# Designing a minibinder against Toxin Y4kP

The target is Toxin Y4kP from Alphaproteobacteria, and the sequence below may be one domain of it. The surface the binder covers has three parts. One is a short strand, Ile4 to Trp6, with Glu3 and Leu7 on either side. Next come two helices: the first offers Leu11, Leu14 and Asp15, and the second offers Val33, Arg34 and Val37. Arg77 adds a positive charge from a loop. The surface is therefore greasy in the middle and has many acids around it, among them Glu3, Asp8, Asp15, Asp16 and Glu30.

Target sequence: MDEIIWLDEALQDLDDIGSYIALDNVVAAEQVVRRIVEAVALLAWHPKIGRLTADEDTRRLVISGTPYIAFYRLRERIEILAIFHASRKWPEHL

The binder is a 92-residue minibinder. A strand near its start lies along the target's strand, its first helix runs over the greasy patch, and its third helix sits near the acids of the target's first helix.

Starting binder sequence: EEDYSVSFSINSPYASNILIIVIIKMIQALKKVRDLESKEEKIEVFRKARDEVKREILERFDLEDKEDYEEAVKVAKRLAERYIEKIRKENE

Predicted structure:
């Protein structure tokens, strides 16, 4: 089982997502945060399940049941780089 | 002096649950500060949230070693300080 590391930017994204949703619905915020963290945790068992992006190094994992996508890369540990909303424009190399 | 882009890694079956607890505690703190006007009171809410994470983790999980516990506390501190800095900069 591969170890997962959340880089600081990804932790900030998770916190921002939770706080944004919590403005309207704290319970929904907690549920979305849980779904994101649990989906990312499964990468320890299935590290290559996310699709390679255009840079051929970063992978993307759609978080089921949410509009969010986790971006990660495989190193000595699985590094979680960012969590973006699916409708957001992101750098074209991803 | 720490240069970390690296934030959270716990070699424990509880790692995901711990991260969820930290984030949810910060969300709950945000709810508490909505109706506060004093910067000092808002800051204290986040300091208490950080400390409550510490207690909750100790009460709920039998972590393998002190290093895992210290990593969880480090994340709680970082997120609490992020909110504290935002509060300090209000109306500047």
């Amino acid at each position: 089982m591969d170890e997962i590391i959340w880089l600081d930017e990804a932790l900030q994204d998770l916190d921002d997502i939770g706080s944004y949703i919590a403005l309207d619905n704290v319970v929904a915020a907690e549920q979305v945060v849980r779904r994101i963290v649990e989906a990312v945790a499964l990468l320890a068992w299935h590290p290559k399940i996310g699709r390679l992006t255009a840079d051929e190094d970063t992978r993307r994992l759609v978080i089921s049941g949410t509009p969010y996508i986790a971006f990660y890369r495989l190193r000595e540990r699985i590094e979680i780089l960012a969590i973006f909303h699916a409708s957001r424009k992101w750098p074209e190399h991803l | 002096e720490e240069d970390y882009s690296v934030s959270f890694s716990i070699n424990s079956p509880y790692a995901s649950n711990i991260l969820i607890i930290v984030i949810i505690k910060m969300i709950q703190a945000l709810k508490k500060v909505r109706d506060l006007e004093s910067k000092e009171e808002k800051i204290e809410v986040f300091r208490k949230a950080r400390d409550e994470v510490k207690r909750e983790i100790l009460e709920r999980f039998d972590l393998e070693d002190k290093e895992d516990y210290e990593e969880a506390v480090k994340v709680a501190k970082r997120l609490a300080e992020r909110y504290i800095e935002k509060i300090r900069k209000e109306n500047e």

Structures and outcomes alike are computed: a structure prediction model scores each interface, and nothing here is measured. Each round tests a change on the best design so far.

## L30Q

Residue 30 lies in the binder's first helix. What happens when its greasy leucine becomes a polar glutamine of similar length?

The calculation sees no real difference, so Leu30 stays. In the starting design Leu30 packs against the target's Ser19, and Gln30 makes a hydrogen bond to that same serine. A small polar neighbor like Ser19 can probably accept either kind of side chain.

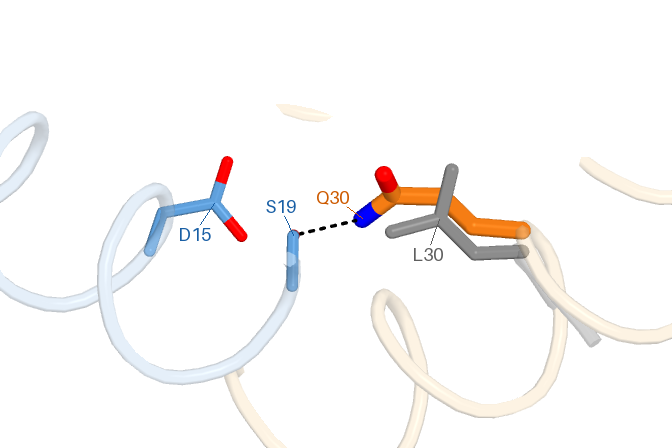
The L30Q mutation, with the old side chain in gray, the new one in orange and the target's Asp15 and Ser19 in blue. Dashes in these pictures mark polar contacts in a single prediction; some don't hold up in repeat predictions, and the text doesn't count them.

## I20L

Further up the same helix is Ile20. Does it matter if the branch point of this greasy side chain moves, as it does in leucine?

Predicted binding is about level, and the isoleucine is kept. Ile20 packs on the target's Arg34 and Val37; Leu20 touches both and adds Val33. Elsewhere, the binder's own Arg34 stops packing on the target's Leu23. The two side chains are equally greasy and equal in size, which likely explains the tie.

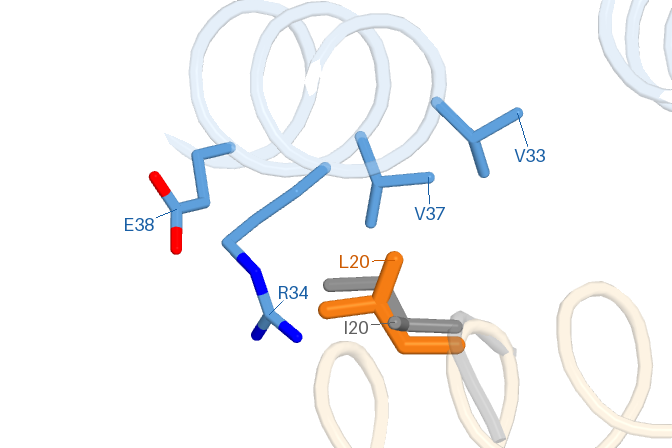
The I20L mutation beside the target's Val33, Arg34, Val37 and Glu38.

## R34Q

The binder's Arg34 is near the far end of its first helix. Can an uncharged, shorter glutamine do its job?

R34Q is expected to bind about as well as the best design so far, which remains unchanged. Arg34 packs on the target's Leu23 and its side chain hydrogen-bonds to the backbone of Ala22 and Leu23. Gln34 has only a faint contact with Leu23. Losing so much at so little cost suggests that these contacts add little to the predicted binding.

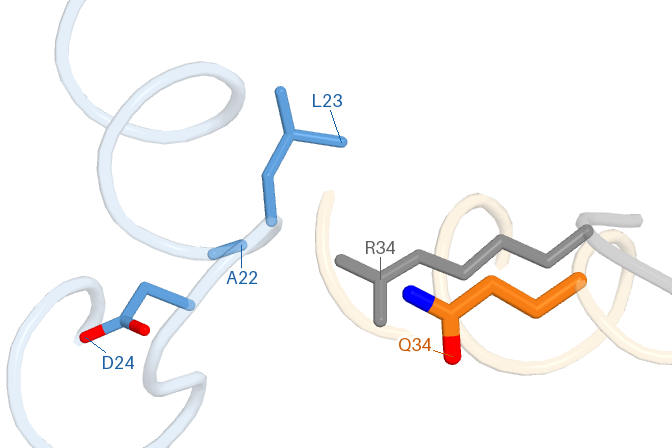
The R34Q mutation near the target's Ala22, Leu23 and Asp24.

## I23W

Ile23 sits mid-helix, facing the target. Would a tryptophan, much larger and aromatic, use the space better?

It is strongly disfavored by the calculation, and Ile23 stays. The isoleucine packs on the target's Leu14, Asp15 and Val33. Trp23 keeps all three, reaches Gly18 and gains a hydrogen bond to Asp15. Meanwhile the binder's Leu19 loses its packing on Leu14, and Gln28 loses its hydrogen bond to Glu30. The likely problem is size: the bulky ring seems to gain its own contacts at its neighbors' expense.

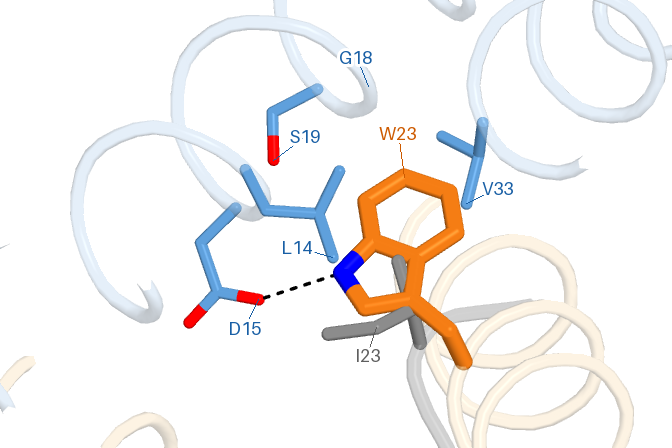
The I23W mutation among the target's Leu14, Asp15, Gly18, Ser19 and Val33.

## I20K

Back at position 20, what if the greasy side chain is replaced by a long, positively charged lysine?

Predicted binding weakens greatly, so the mutation is dropped. Ile20 packs on the target's Arg34 and Val37, while Lys20 is not placed with any confidence. One plain reason may be charge: a lysine here would sit near the positive Arg34, where leucine, uncharged and greasy, held level.

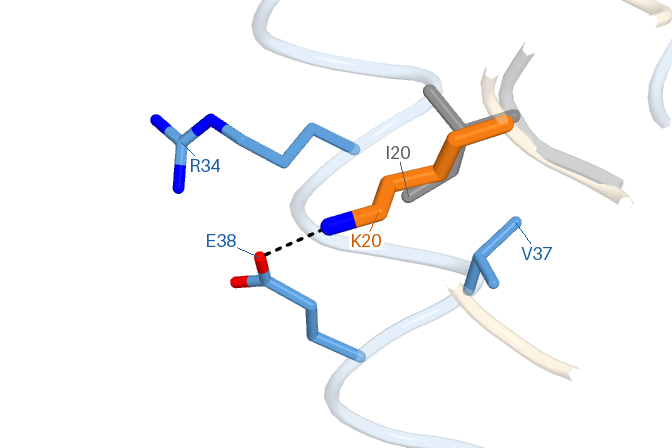
The I20K mutation near the target's Arg34, Val37 and Glu38.

## R78Y

Arg78 is on the binder's third helix, on the side with the target's acids. What follows if its charge is given up for the aromatic ring and hydroxyl of tyrosine?

The calculation favors the change, and R78Y becomes part of the best design so far. Arg78 forms a salt bridge with the target's Asp8. Tyr78 instead packs on Asp8 and Gln12 and hydrogen-bonds to Gln12, while the binder's Gln28 loses its hydrogen bond to Glu30. A flat ring that also carries a polar group probably suits this mixed spot, since it can pack and hydrogen-bond at once.

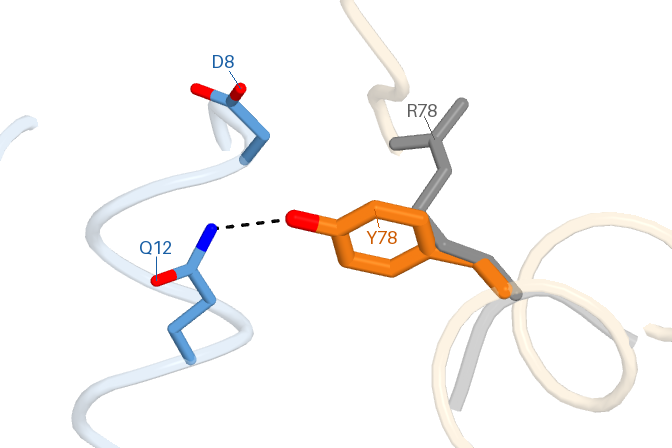
The R78Y mutation beside the target's Asp8 and Gln12.

## S7I

Ser7 lies in the loop leading into the binder's strand. Would a larger, greasy isoleucine hold the target's strand region more firmly?

S7I is expected to be a weaker binder, and the serine is retained. Ser7 packs on the target's Ile5 and Leu7, but Ile7 only grazes Ile5 and Trp6. The losses spread: the backbone hydrogen bonds from the binder's Val6 to Asp8 and from Phe8 to Trp6 disappear, as does Phe8's packing on Leu11. The extra bulk may be pushing this segment out of place.

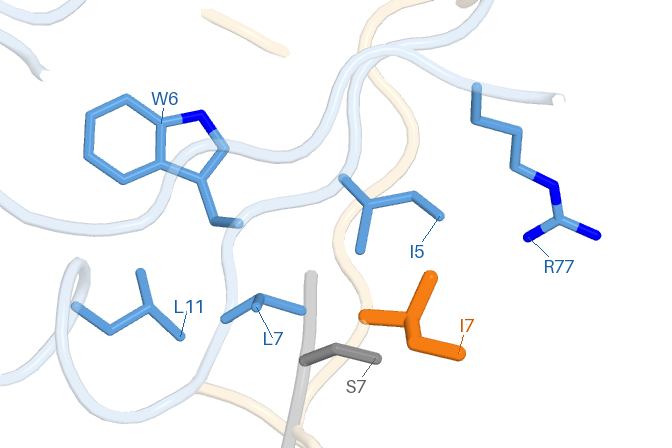
The S7I mutation near the target's Ile5, Trp6, Leu7, Leu11 and Arg77.

## I23K

Position 23 again, now with lysine. Asp15 of the target is close by, so could a positive charge pay its way?

The answer from the calculation is a large loss, and Ile23 remains. Lys23 does form a salt bridge with Asp15, packs on Leu11, Leu14 and Asp15, and hydrogen-bonds to the backbone of Leu11. Ile23's contact with Val33 is gone, however, and the binder's strand segment again loses its backbone hydrogen bonds to Asp8 and Trp6. A charged side chain is likely a poor replacement for a greasy one between Leu14 and Val33, even with an acid in reach.

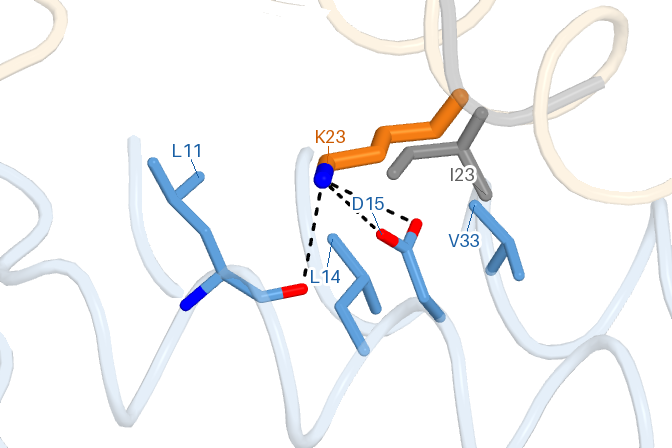
The I23K mutation among the target's Leu11, Leu14, Asp15 and Val33.

## I27A/K86R

This round makes two mutations together. I27A trims a greasy side chain in the first helix to a small one, and K86R swaps one positive residue for another in the third. What do they do as a pair?

Together they are predicted to strengthen binding, and both are carried forward. Ile27 packs on the target's Gly18, while Ala27 packs on Ser19. Residue 86 has only a slight contact with Asp16 before and after. Elsewhere the binder's Asn17 gains a hydrogen bond to the target's Arg34, and Ile24 now packs on Ala29. The smaller Ala27 may let the helix settle closer, but the two mutations are never tested apart, so neither can be given the credit.

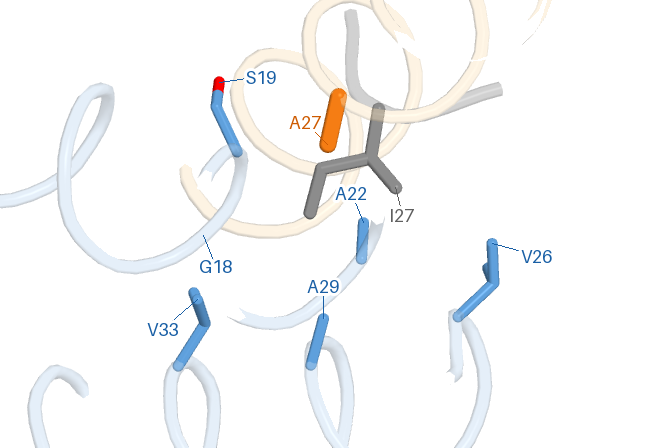
The I27A mutation, from the round that also includes K86R, near the target's Gly18, Ser19, Ala22, Val26, Ala29 and Val33.

## S5P

Ser5 is in the loop near the binder's start. Does stiffening the chain there with a proline change anything?

Nothing that counts: the two designs come out nearly even, and Ser5 stays. The serine only brushes the target's Asp8, and Pro5 has no lasting contact with the target. A residue this marginal probably has little influence either way.

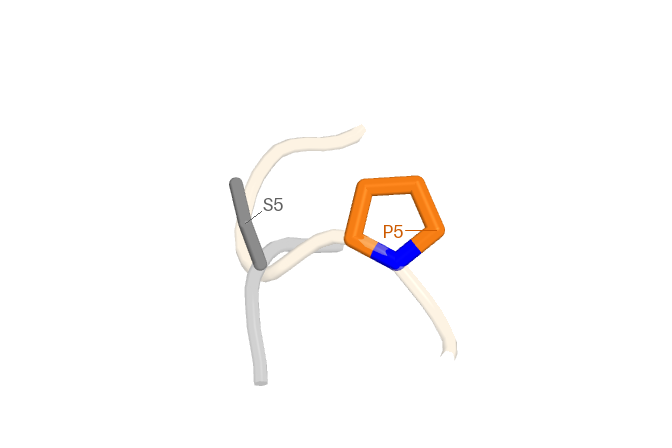
The S5P mutation, with the old binder laid onto the new pose and no target residue close enough to be drawn.

## L79R

Leu79 is on the binder's third helix, close to the target's acids. Would a positively charged arginine be a better match for them?

L79R is disfavored by a wide margin, and the leucine is kept. Leu79 packs on Asp15. Arg79 forms salt bridges with Asp8 and Asp15 and packs on Leu11, yet the whole pose shifts. The binder's Val6 now pairs with Trp6 through its backbone instead of with Asp8, and Phe8 loses its own backbone hydrogen bond to Trp6. The larger, charged side chain appears to win its salt bridges by displacing the rest of the binder.

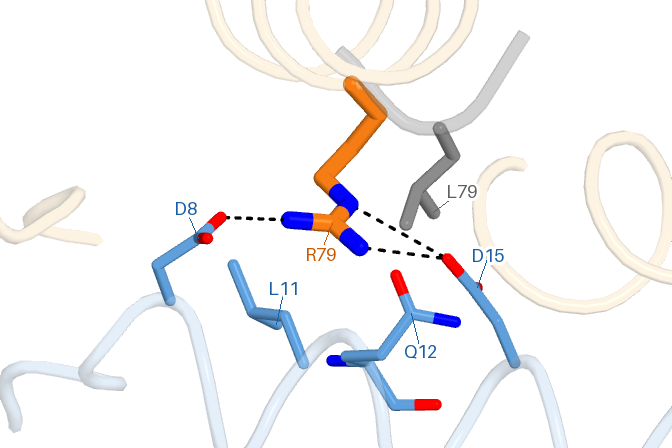
The L79R mutation beside the target's Asp8, Leu11, Gln12 and Asp15.

## L30R

Position 30 returns, this time with a long, charged arginine. Does it tolerate that as well?

Predicted binding hardly moves, and Leu30 stays in place. In the current best design Leu30 makes just a light contact with the target's Ser19; Arg30 packs on it. The binder's Asn11 also comes to pack on Glu3. With glutamine and arginine both level with leucine, this position seems to care little about polarity or charge.

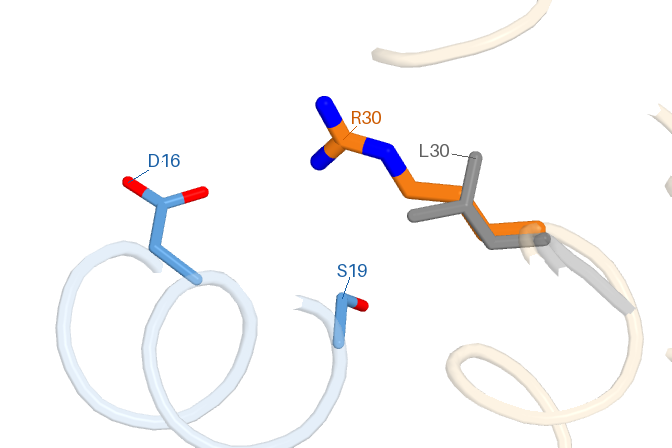
The L30R mutation near the target's Asp16 and Ser19.

## N17D

Asn17, at the start of the first helix, is close to the target's Arg34. Does a full negative charge improve on the neutral side chain?

It makes no clear difference to predicted binding, so the asparagine is kept. Asn17 hydrogen-bonds to Arg34, and Asp17 forms a salt bridge with it. The opposite charges do pair, but the model seems to value the two contacts about equally.

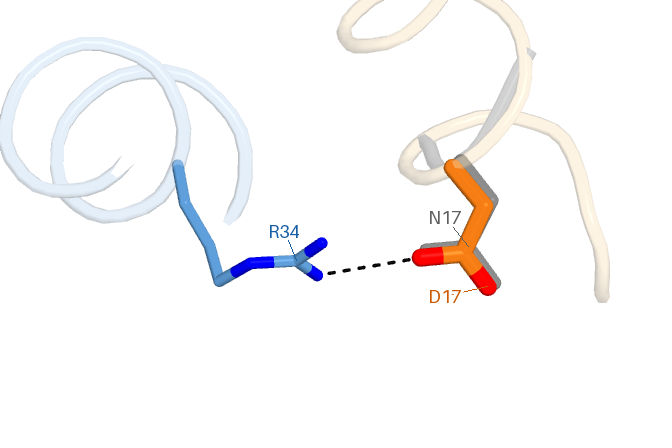
The N17D mutation beside the target's Arg34.

## N11K

Asn11 follows the binder's strand, near the target's Glu3. What does a lysine do there?

N11K is expected to be a stronger binder and joins the best design so far. Asn11 scarcely meets Glu3, whereas Lys11 packs on it. The neighboring Ile10 gains a backbone hydrogen bond to Ile4 and packs on Ile4 and Trp6, though Phe8 loses its packing on Trp6 and Ser9 its packing on Ile5. A positive side chain next to an acid is a natural match and may help hold this end of the strand.

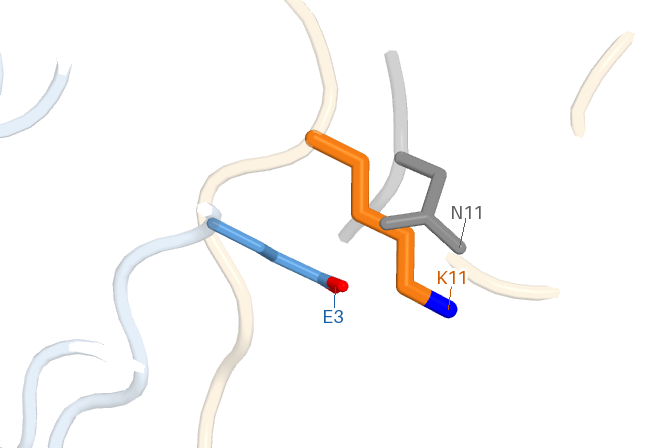
The N11K mutation beside the target's Glu3.

## M26H

Met26 is in the first helix, at the margin of the contact with the target. Would histidine, polar and aromatic, do more?

Predicted binding weakens, and Met26 remains. The methionine makes only slight contact with the target's Asp15, while His26 hydrogen-bonds to it, and the binder's Ser9 gains a hydrogen bond to Glu3. Both changes look like gains, so the contacts do not explain the result.

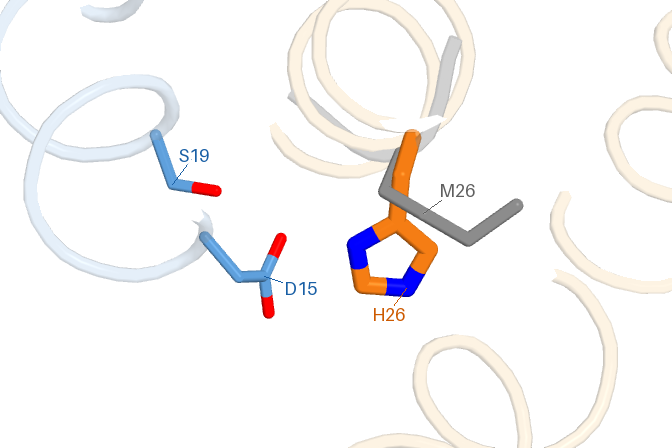
The M26H mutation near the target's Asp15 and Ser19.

## I20Y

Position 20 has now seen leucine and lysine. How does it take a tyrosine, which is large, aromatic and partly polar?

Badly: the calculation puts it far behind, and Ile20 stays. In the current best design Ile20 packs on the target's Val33, Arg34 and Val37. Tyr20 gives up Val37 for Glu30. At the strand, Ile10 loses its backbone hydrogen bond to Ile4, and Ser9 its hydrogen bond to Arg77. The ring is probably too large for a place that suits isoleucine or leucine.

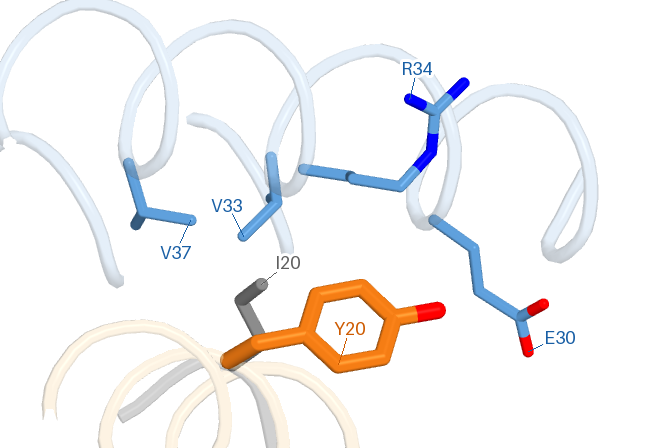
The I20Y mutation among the target's Glu30, Val33, Arg34 and Val37.

## F8A

Phe8 is in the middle of the binder's strand. How much depends on its ring, if the backbone stays as it is?

A great deal, by this prediction: F8A is far weaker, and the phenylalanine is kept. The direct contacts hardly reveal it, because Ala8 keeps both the backbone hydrogen bond to Trp6 and some packing on Leu11. Around it, though, Ser7 loses Ile5, Ser9 loses its hydrogen bond to Arg77, and Leu19 loses Leu11. Alanine is much smaller, and the missing bulk may leave this part of the interface poorly supported.

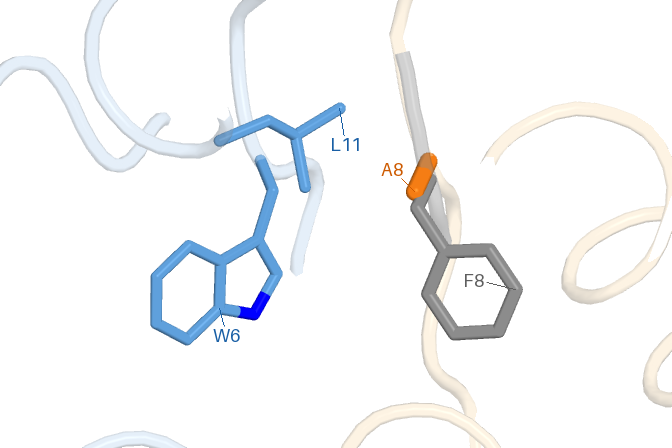
The F8A mutation beside the target's Trp6 and Leu11.

## S9D

Ser9, next along the strand, hydrogen-bonds to the target's Arg77. Would an aspartate, with its negative charge, make a better partner?

The calculation disfavors it, and the serine stays. Asp9 does form a salt bridge with Arg77 and packs on Ile5, but it also lies close to Glu3, which carries the same charge. Ile10 loses its backbone hydrogen bond to Ile4 and its packing there, even as Lys11 gains a salt bridge with Glu3. Repulsion between Asp9 and Glu3 is a likely part of the cost.

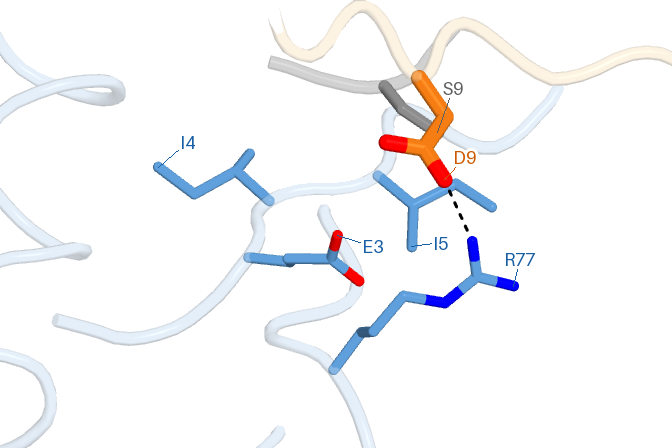
The S9D mutation near the target's Glu3, Ile4, Ile5 and Arg77.

## The overall best design

The overall best is the design reached with N11K. It carries R78Y, I27A, K86R and N11K, and is predicted to bind far more strongly than the starting design.

Final binder sequence: EEDYSVSFSIKSPYASNILIIVIIKMAQALKKVRDLESKEEKIEVFRKARDEVKREILERFDLEDKEDYEEAVKVAKYLAERYIERIRKENE

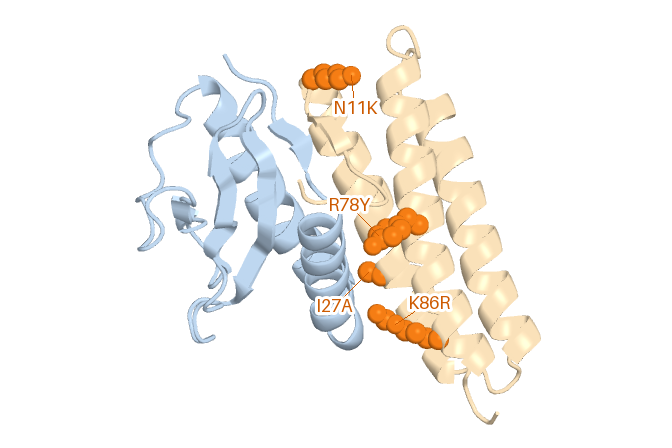
The whole final complex, with the target in pale blue, the binder in pale orange and the side chains that differ from the start as orange spheres.

## What this target wants from a binder

The predictions favor a greasy, well-fitted center. Position 20, over the target's Val33, Arg34 and Val37, takes isoleucine or leucine but not lysine or tyrosine. Position 23, against Leu14, Asp15 and Val33, is best left as isoleucine, since both tryptophan and lysine cost a great deal. Leu79 should stay greasy beside Asp15, and Phe8 should keep its ring.

The strand wants small side chains at positions 7 and 9, where serine beats isoleucine and aspartate respectively. Just beyond it, a lysine at position 11 suits Glu3. On the third helix, tyrosine at position 78 does better than arginine beside Asp8 and Gln12. Alanine at position 27 looks promising, but it was only tested together with K86R.

Other places are forgiving. Position 30 accepts leucine, glutamine or arginine, and the single changes tried at positions 5, 17 and 34 barely matter. Methionine is preferred to histidine at position 26, for reasons the contacts leave open.

The main thing to avoid is chasing one new polar contact at the expense of the fit around it. Lys23, Arg79 and Asp9 all form salt bridges with the target, and all are predicted to weaken binding as backbone pairing along the strand is lost.